# Mutating a helical minibinder against a PTS IIA component

The binder covers a largely helical surface of the hyaluronate-oligosaccharide-specific IIA component of a Lactobacillus phosphotransferase system (PTS). Helices and their adjoining loops present a mixture of hydrophobic, polar and charged side chains to the two helices of the 63-residue minibinder.

Target sequence: MKYDVCIIGHGNFPSGIRSAVKLIAGTCDRITCFNLNEETTHEQFEKDIDQYLKAHDNVIFFADMIGGAPYQIVAKKILLQNDKNKCVVAGVSLNLVLDIYLKNMSDQLTTQNIDEVIMHVITESKSLMKEITCRKDLEKEC

Starting binder: VTDVDADAVRGLRWIYERLLRLYLASKGDPDLRRRVRRNLRRWGRRYARAARRTYGEDVEVEV

All structures and outcomes here are computed, not measured. Each mutant is compared with the baseline, the best design up to that point, and mutation positions always refer to the binder.

## Arginine 18 to methionine, arginine 21 to glutamate, alanine 25 to valine

This triple mutant ranks far lower than the starting design, and the model cannot place it reliably on the target. All three sites lie in the first helix. Methionine cannot replace the salt bridges from Arg18 to target Asp99 and Glu124, while valine adds bulk beside target Ser106, but the individual effects cannot be separated.

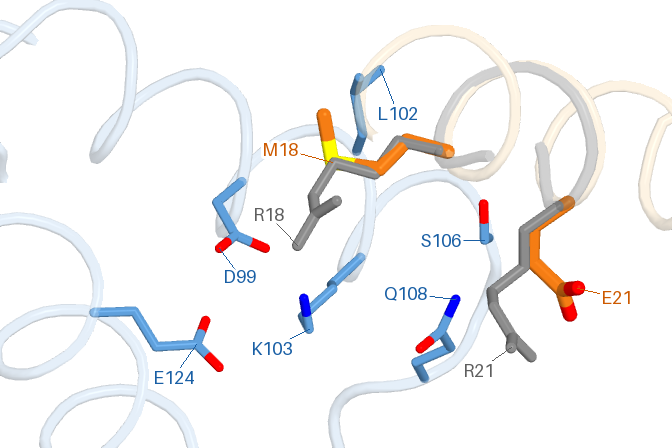
Arginine 18 to methionine and arginine 21 to glutamate near target Asp99, Glu124 and Gln108, with old side chains gray, new ones orange and target residues blue. Each close-up shows one of several predicted models, with close polar atoms joined by dashes; the discussion ignores those that don't recur across predictions.

## Arginine 21 to leucine

Leucine at 21 leaves the ranking about the same, so the baseline stands. Both side chains only graze target Ser106 and Gln108, suggesting that the positive charge contributes little here.

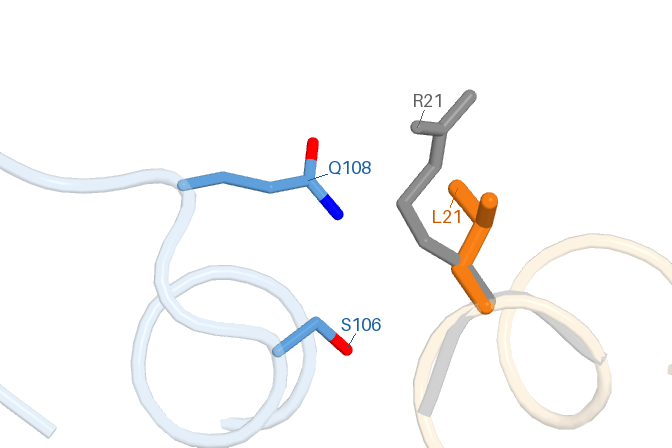
Arginine 21 to leucine beside target Ser106 and Gln108.

## Aspartate 7 to tyrosine, arginine 10 to histidine, isoleucine 15 to phenylalanine

The calculation strongly disfavors this first-helix combination and finds no dependable arrangement for the complex. Tyrosine removes the charge that pairs Asp7 with target Lys130. Arg10 and Ile15 have only marginal target contacts in the baseline, and their share of the loss is unknown.

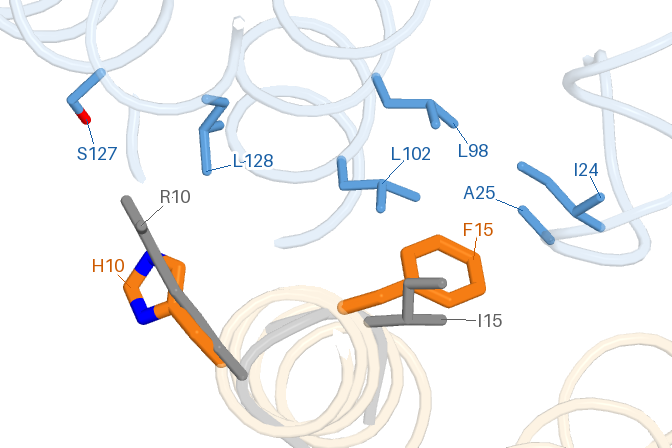
Isoleucine 15 to phenylalanine and arginine 10 to histidine near target Ile24, Ser127 and Leu128.

## Leucine 22 to tyrosine, alanine 25 to histidine, arginine 35 to serine

With Tyr22, His25 and Ser35, the design is much less likely to bind, by the model, and its placement becomes uncertain. Two rings replace smaller side chains facing target Met105 and Ser106. In the second helix, serine is uncharged and probably too short to replace Arg35's links to target Thr27 and Asp29. Either crowding or lost polar contacts could be responsible.

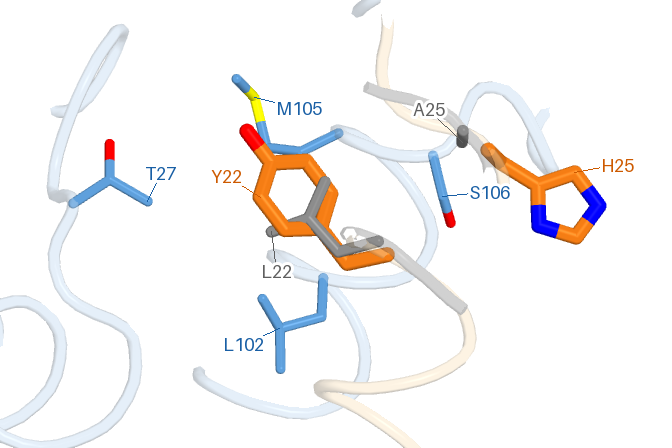
Leucine 22 to tyrosine and alanine 25 to histidine near target Met105 and Ser106.

## Valine 4 to alanine, arginine 21 to asparagine, leucine 22 to alanine

The mutant carrying Ala4, Asn21 and Ala22 ranks higher and becomes the baseline. Asn21 hydrogen-bonds to target Gln108, a natural pairing of two amides. Ala22 rests on target Leu102, where leucine had contacted Met105 and Ser106, and Ala4 just brushes target Ile132.

Elsewhere, binder Ala25 shifts from target Ser106 to Gln108, and binder Asp29 gains a salt bridge to target Lys2, although Trp14 and Leu19 lose some packing. Smaller side chains may let the helix settle differently, but no single mutation can be credited.

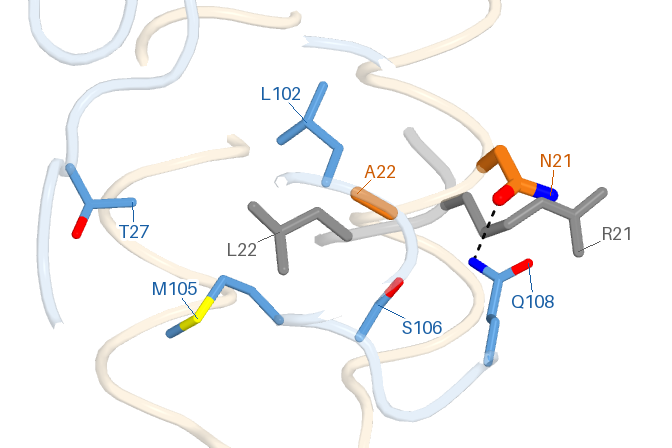
Leucine 22 to alanine and arginine 21 to asparagine near target Leu102, Met105 and Gln108.

## Aspartate 7 to tyrosine

On its own, tyrosine at 7 makes a poorer predicted binder and is not kept. The ring lies against target Lys130 and Ile132, but the salt bridge to Lys130 is gone. The added packing apparently does not repay the lost charge pair.

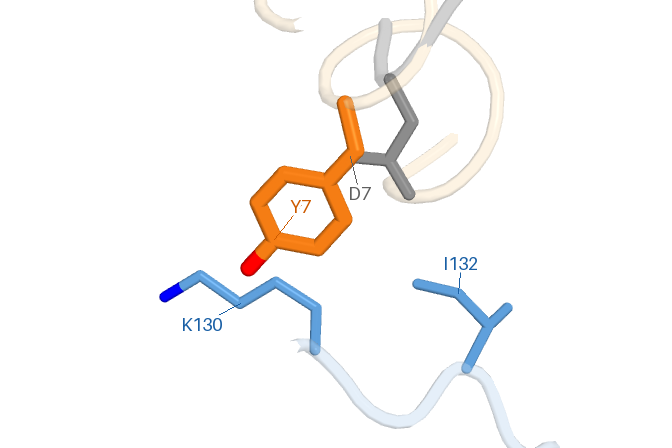
Aspartate 7 to tyrosine beside target Lys130 and Ile132.

## Leucine 32 to phenylalanine

The calculation favors phenylalanine at 32, which joins the baseline. Leucine at this second-helix site touches target Met105, whereas the ring also reaches Thr27 and Ser106. Binder Ser26 now meets target Ser106 too. A broad nonpolar ring plausibly covers this patch more completely.

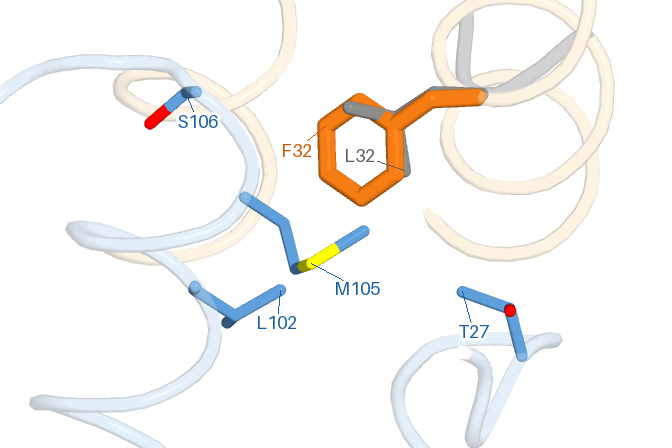
Leucine 32 to phenylalanine among target Thr27, Met105 and Ser106.

## Aspartate 7 to asparagine

Asparagine at 7 ranks lower and is set aside. It resembles aspartate in size but is neutral, so the salt bridge gives way to glancing contact with target Lys130 and Ile132. Together with the tyrosine result, this points to the negative charge as the useful feature.

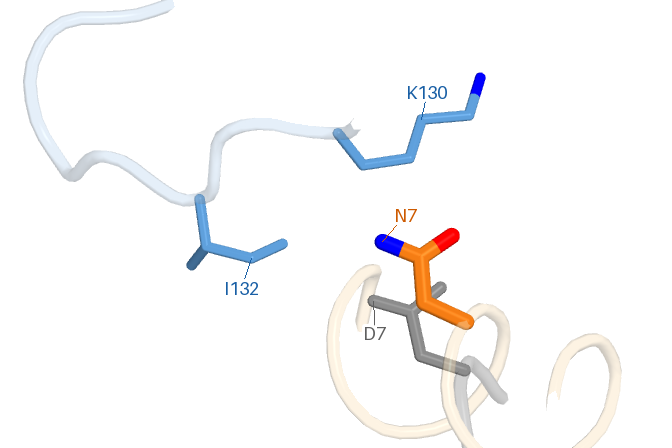
Aspartate 7 to asparagine beside target Lys130 and Ile132.

## Leucine 19 to phenylalanine, phenylalanine 32 to threonine, tryptophan 43 to isoleucine

These three mutations yield a much poorer predicted binder. Phe19 adds target Ile24 to leucine's contacts with target Ala25 and Leu102, but Thr32 retains only Met105. Ile43 has no lasting target contact, whereas tryptophan lay against Ile24 and hydrogen-bonded to its backbone. The link from binder Asn21 to target Gln108 also disappears. Losing two aromatic side chains may matter, though Phe19 could contribute as well.

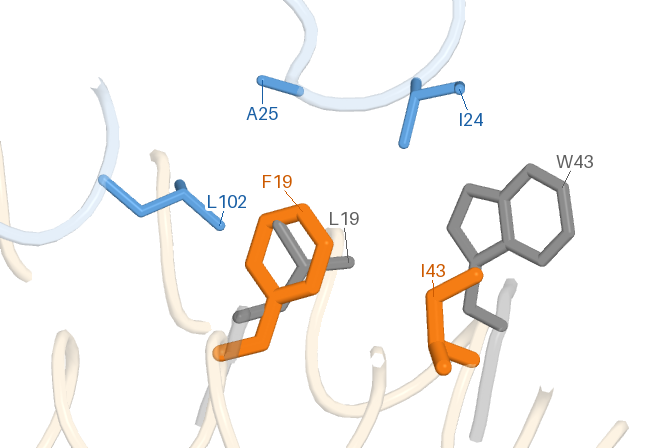
Leucine 19 to phenylalanine and tryptophan 43 to isoleucine near target Ile24, Ala25 and Leu102.

## Arginine 18 to glutamine

With glutamine at 18, the design is less likely to bind, by the model, and the baseline keeps arginine. The neutral amide loses the salt bridges to target Asp99 and Glu124 and only skims the surface. Arginine's attraction to these acids seems to outweigh any repulsion from nearby target Lys103.

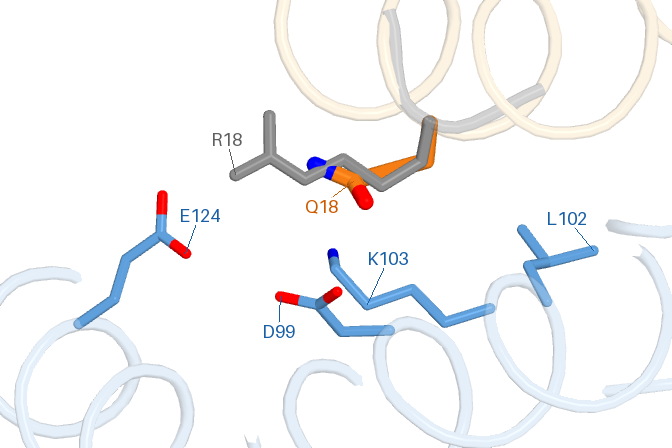
Arginine 18 to glutamine near target Asp99, Lys103 and Glu124.

## Phenylalanine 32 to tyrosine

Tyrosine at 32 is disfavored by the calculation, so phenylalanine stays. The ring still meets target Thr27, Met105 and Ser106, but binder Ser26 loses its contact with Ser106. The added hydroxyl may be awkward to accommodate in this patch.

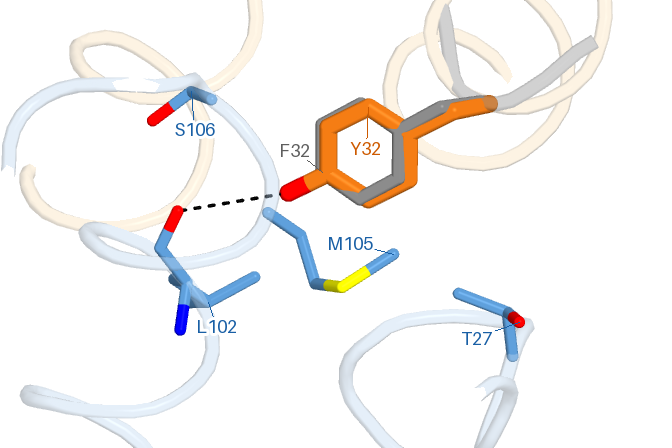
Phenylalanine 32 to tyrosine among target Thr27, Met105 and Ser106.

## Valine 36 to isoleucine

Isoleucine at 36 gives a better predicted binder and is carried forward. Valine at this second-helix position lightly touches target Ala25, and isoleucine also grazes Thr27. The extra carbon may fill a small gap, but such faint contacts do not fully explain the gain.

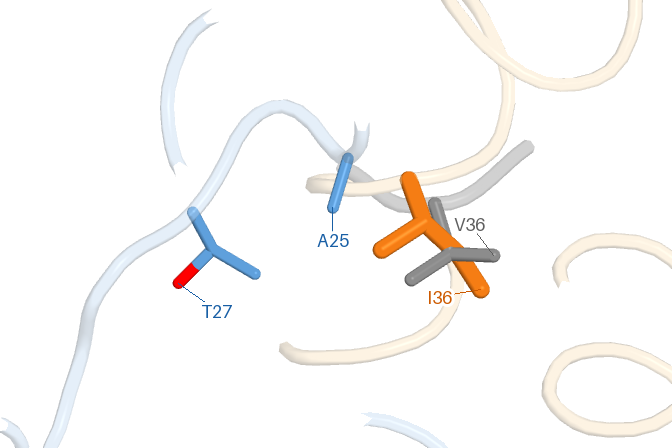
Valine 36 to isoleucine beside target Ala25 and Thr27.

## Arginine 18 to lysine

The lysine mutant ranks about level with the baseline, which retains arginine. Lys18 preserves the salt bridges to target Asp99 and Glu124 and also lies against Asp99. Set beside the glutamine result, this suggests that positive charge matters more than arginine's particular shape.

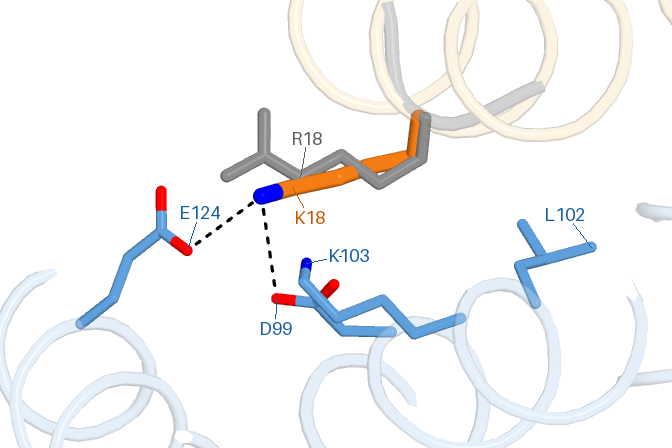
Arginine 18 to lysine near target Asp99, Lys103 and Glu124.

## Arginine 10 to proline, arginine 18 to lysine, alanine 25 to glycine

Combining Pro10, Lys18 and Gly25 ranks far lower. Lys18 keeps its salt bridges and is tolerated alone, so suspicion falls on the other two mutations. Gly25 gives up alanine's packing on target Gln108, and binder Ser26 and Phe32 lose contact with target Ser106. Pro10 makes no persistent target contact. Both proline and glycine tend to destabilize helices, which may add to the loss.

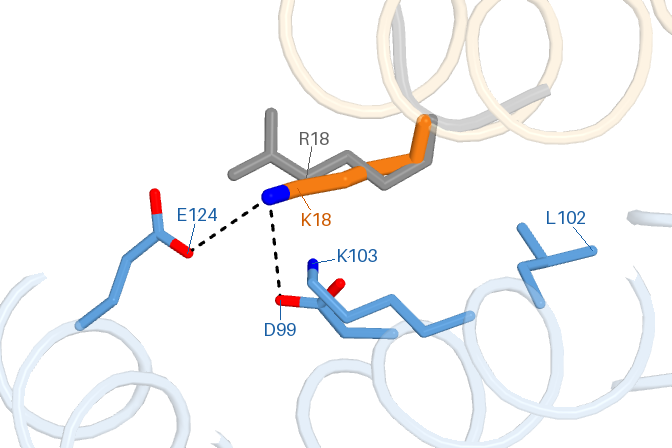
Arginine 18 to lysine, as part of the triple mutant, near target Asp99 and Glu124.

## Tryptophan 14 to asparagine

The model rates the Asn14 mutant less likely to bind, and it is not retained. Tryptophan spreads from the first helix across target Asn95, Asp99 and Leu128, while asparagine makes only slight contact with Leu128. A small polar group probably leaves too much of this surface uncovered.

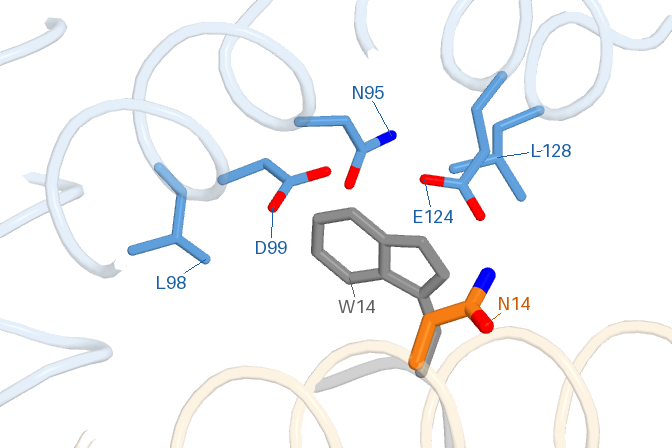
Tryptophan 14 to asparagine near target Asn95, Asp99 and Leu128.

## Alanine 22 to valine, aspartate 29 to valine, asparagine 39 to aspartate

The mutant with Val22, Val29 and Asp39 is strongly disfavored by the calculation, which yields no trustworthy complex. Val22 adds branching beside target Leu102, and Val29, in the binder's loop, cannot form a salt bridge with target Lys2. In the baseline, Asn39 hydrogen-bonds to the backbone of target Leu23 and Ile24, and aspartate lacks its amide donor. Any of these changes could contribute.

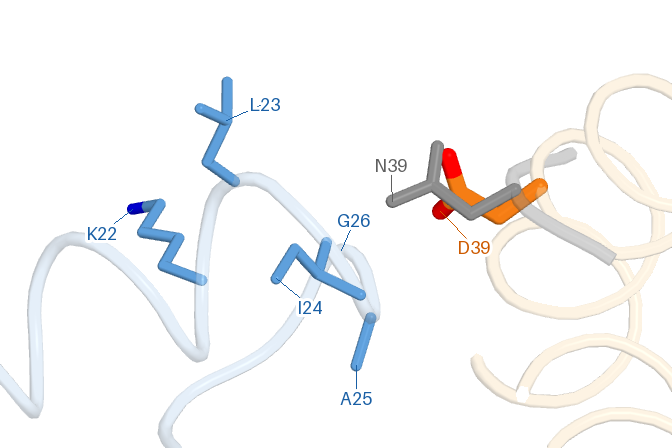
Asparagine 39 to aspartate beside target Leu23, Ile24 and Ala25.

## Aspartate 7 to serine, leucine 19 to phenylalanine, phenylalanine 32 to isoleucine

Ser7, Phe19 and Ile32 together make a far poorer predicted binder. Ser7 touches target Lys130 without a salt bridge, and Ile32 keeps target Met105 but loses Thr27 and Ser106. Phe19 again reaches target Ile24, while binder Ala22 again loses target Leu102. The larger ring may shift its neighbors, but it is never tested alone.

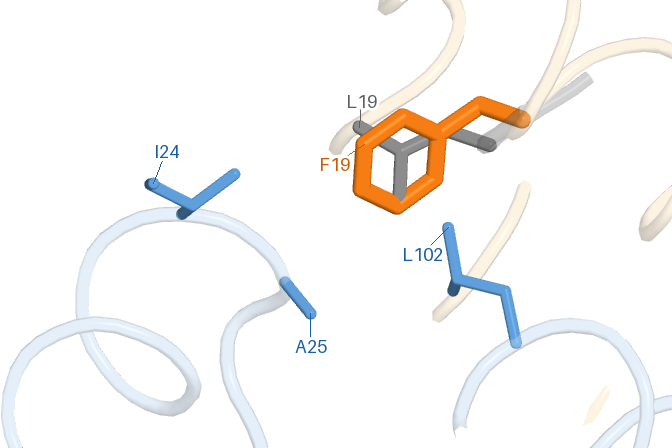
Leucine 19 to phenylalanine among target Ile24, Ala25 and Leu102.

## Alanine 22 to tyrosine

Tyrosine at 22 ranks far lower than the baseline. Where alanine touches only target Leu102, it also reaches Thr27 and Met105 and makes a backbone hydrogen bond with Ser106. However, binder Ala25 leaves target Gln108, binder Ser26 leaves target Ser106, and binder Asp29 loses its salt bridge to target Lys2. The ring seems to gain its contacts by displacing the end of the helix and the following loop.

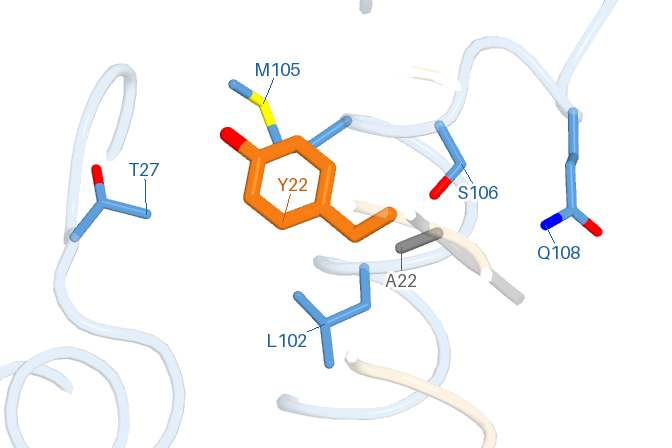
Alanine 22 to tyrosine among target Thr27, Leu102, Met105 and Ser106.

## The resulting design

The best design carries valine 4 to alanine, arginine 21 to asparagine, leucine 22 to alanine, leucine 32 to phenylalanine and valine 36 to isoleucine. It ranks far higher than the start, and its interface is predicted with confidence.

Final binder: VTDADADAVRGLRWIYERLLNAYLASKGDPDFRRRIRRNLRRWGRRYARAARRTYGEDVEVEV

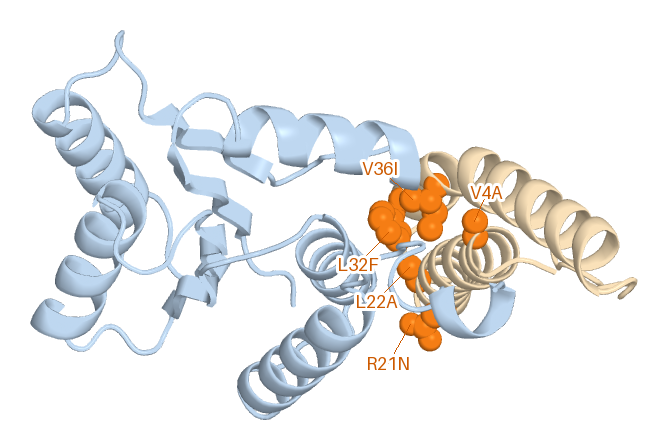
The final complex, with the target pale blue, the binder pale orange and side chains that differ from the start as orange spheres.

## What this target wants from a binder

The predictions favor complementary charges along the first helix: aspartate at 7 for target Lys130, and arginine or lysine at 18 for target Asp99 and Glu124. They also favor tryptophan at 14 across target Asn95, Asp99 and Leu128, phenylalanine at 32 against target Thr27, Met105 and Ser106, and isoleucine at 36.

Alanine at 22, facing target Leu102, and asparagine at 21, bonded to target Gln108, are favored as part of a group. The modelled interface also draws on binder Leu19, Ala25, Asp29, Arg35, Asn39 and Trp43, which supply packing, salt bridges and hydrogen bonds to the target backbone. These are changed only in combinations, so their individual importance is less certain.

The calculations argue against neutralizing positions 7 or 18, replacing Trp14 with a small polar residue, or placing tyrosine at 22 or 32. On this surface, a larger side chain appears useful when it adds packing without disturbing the contacts around it.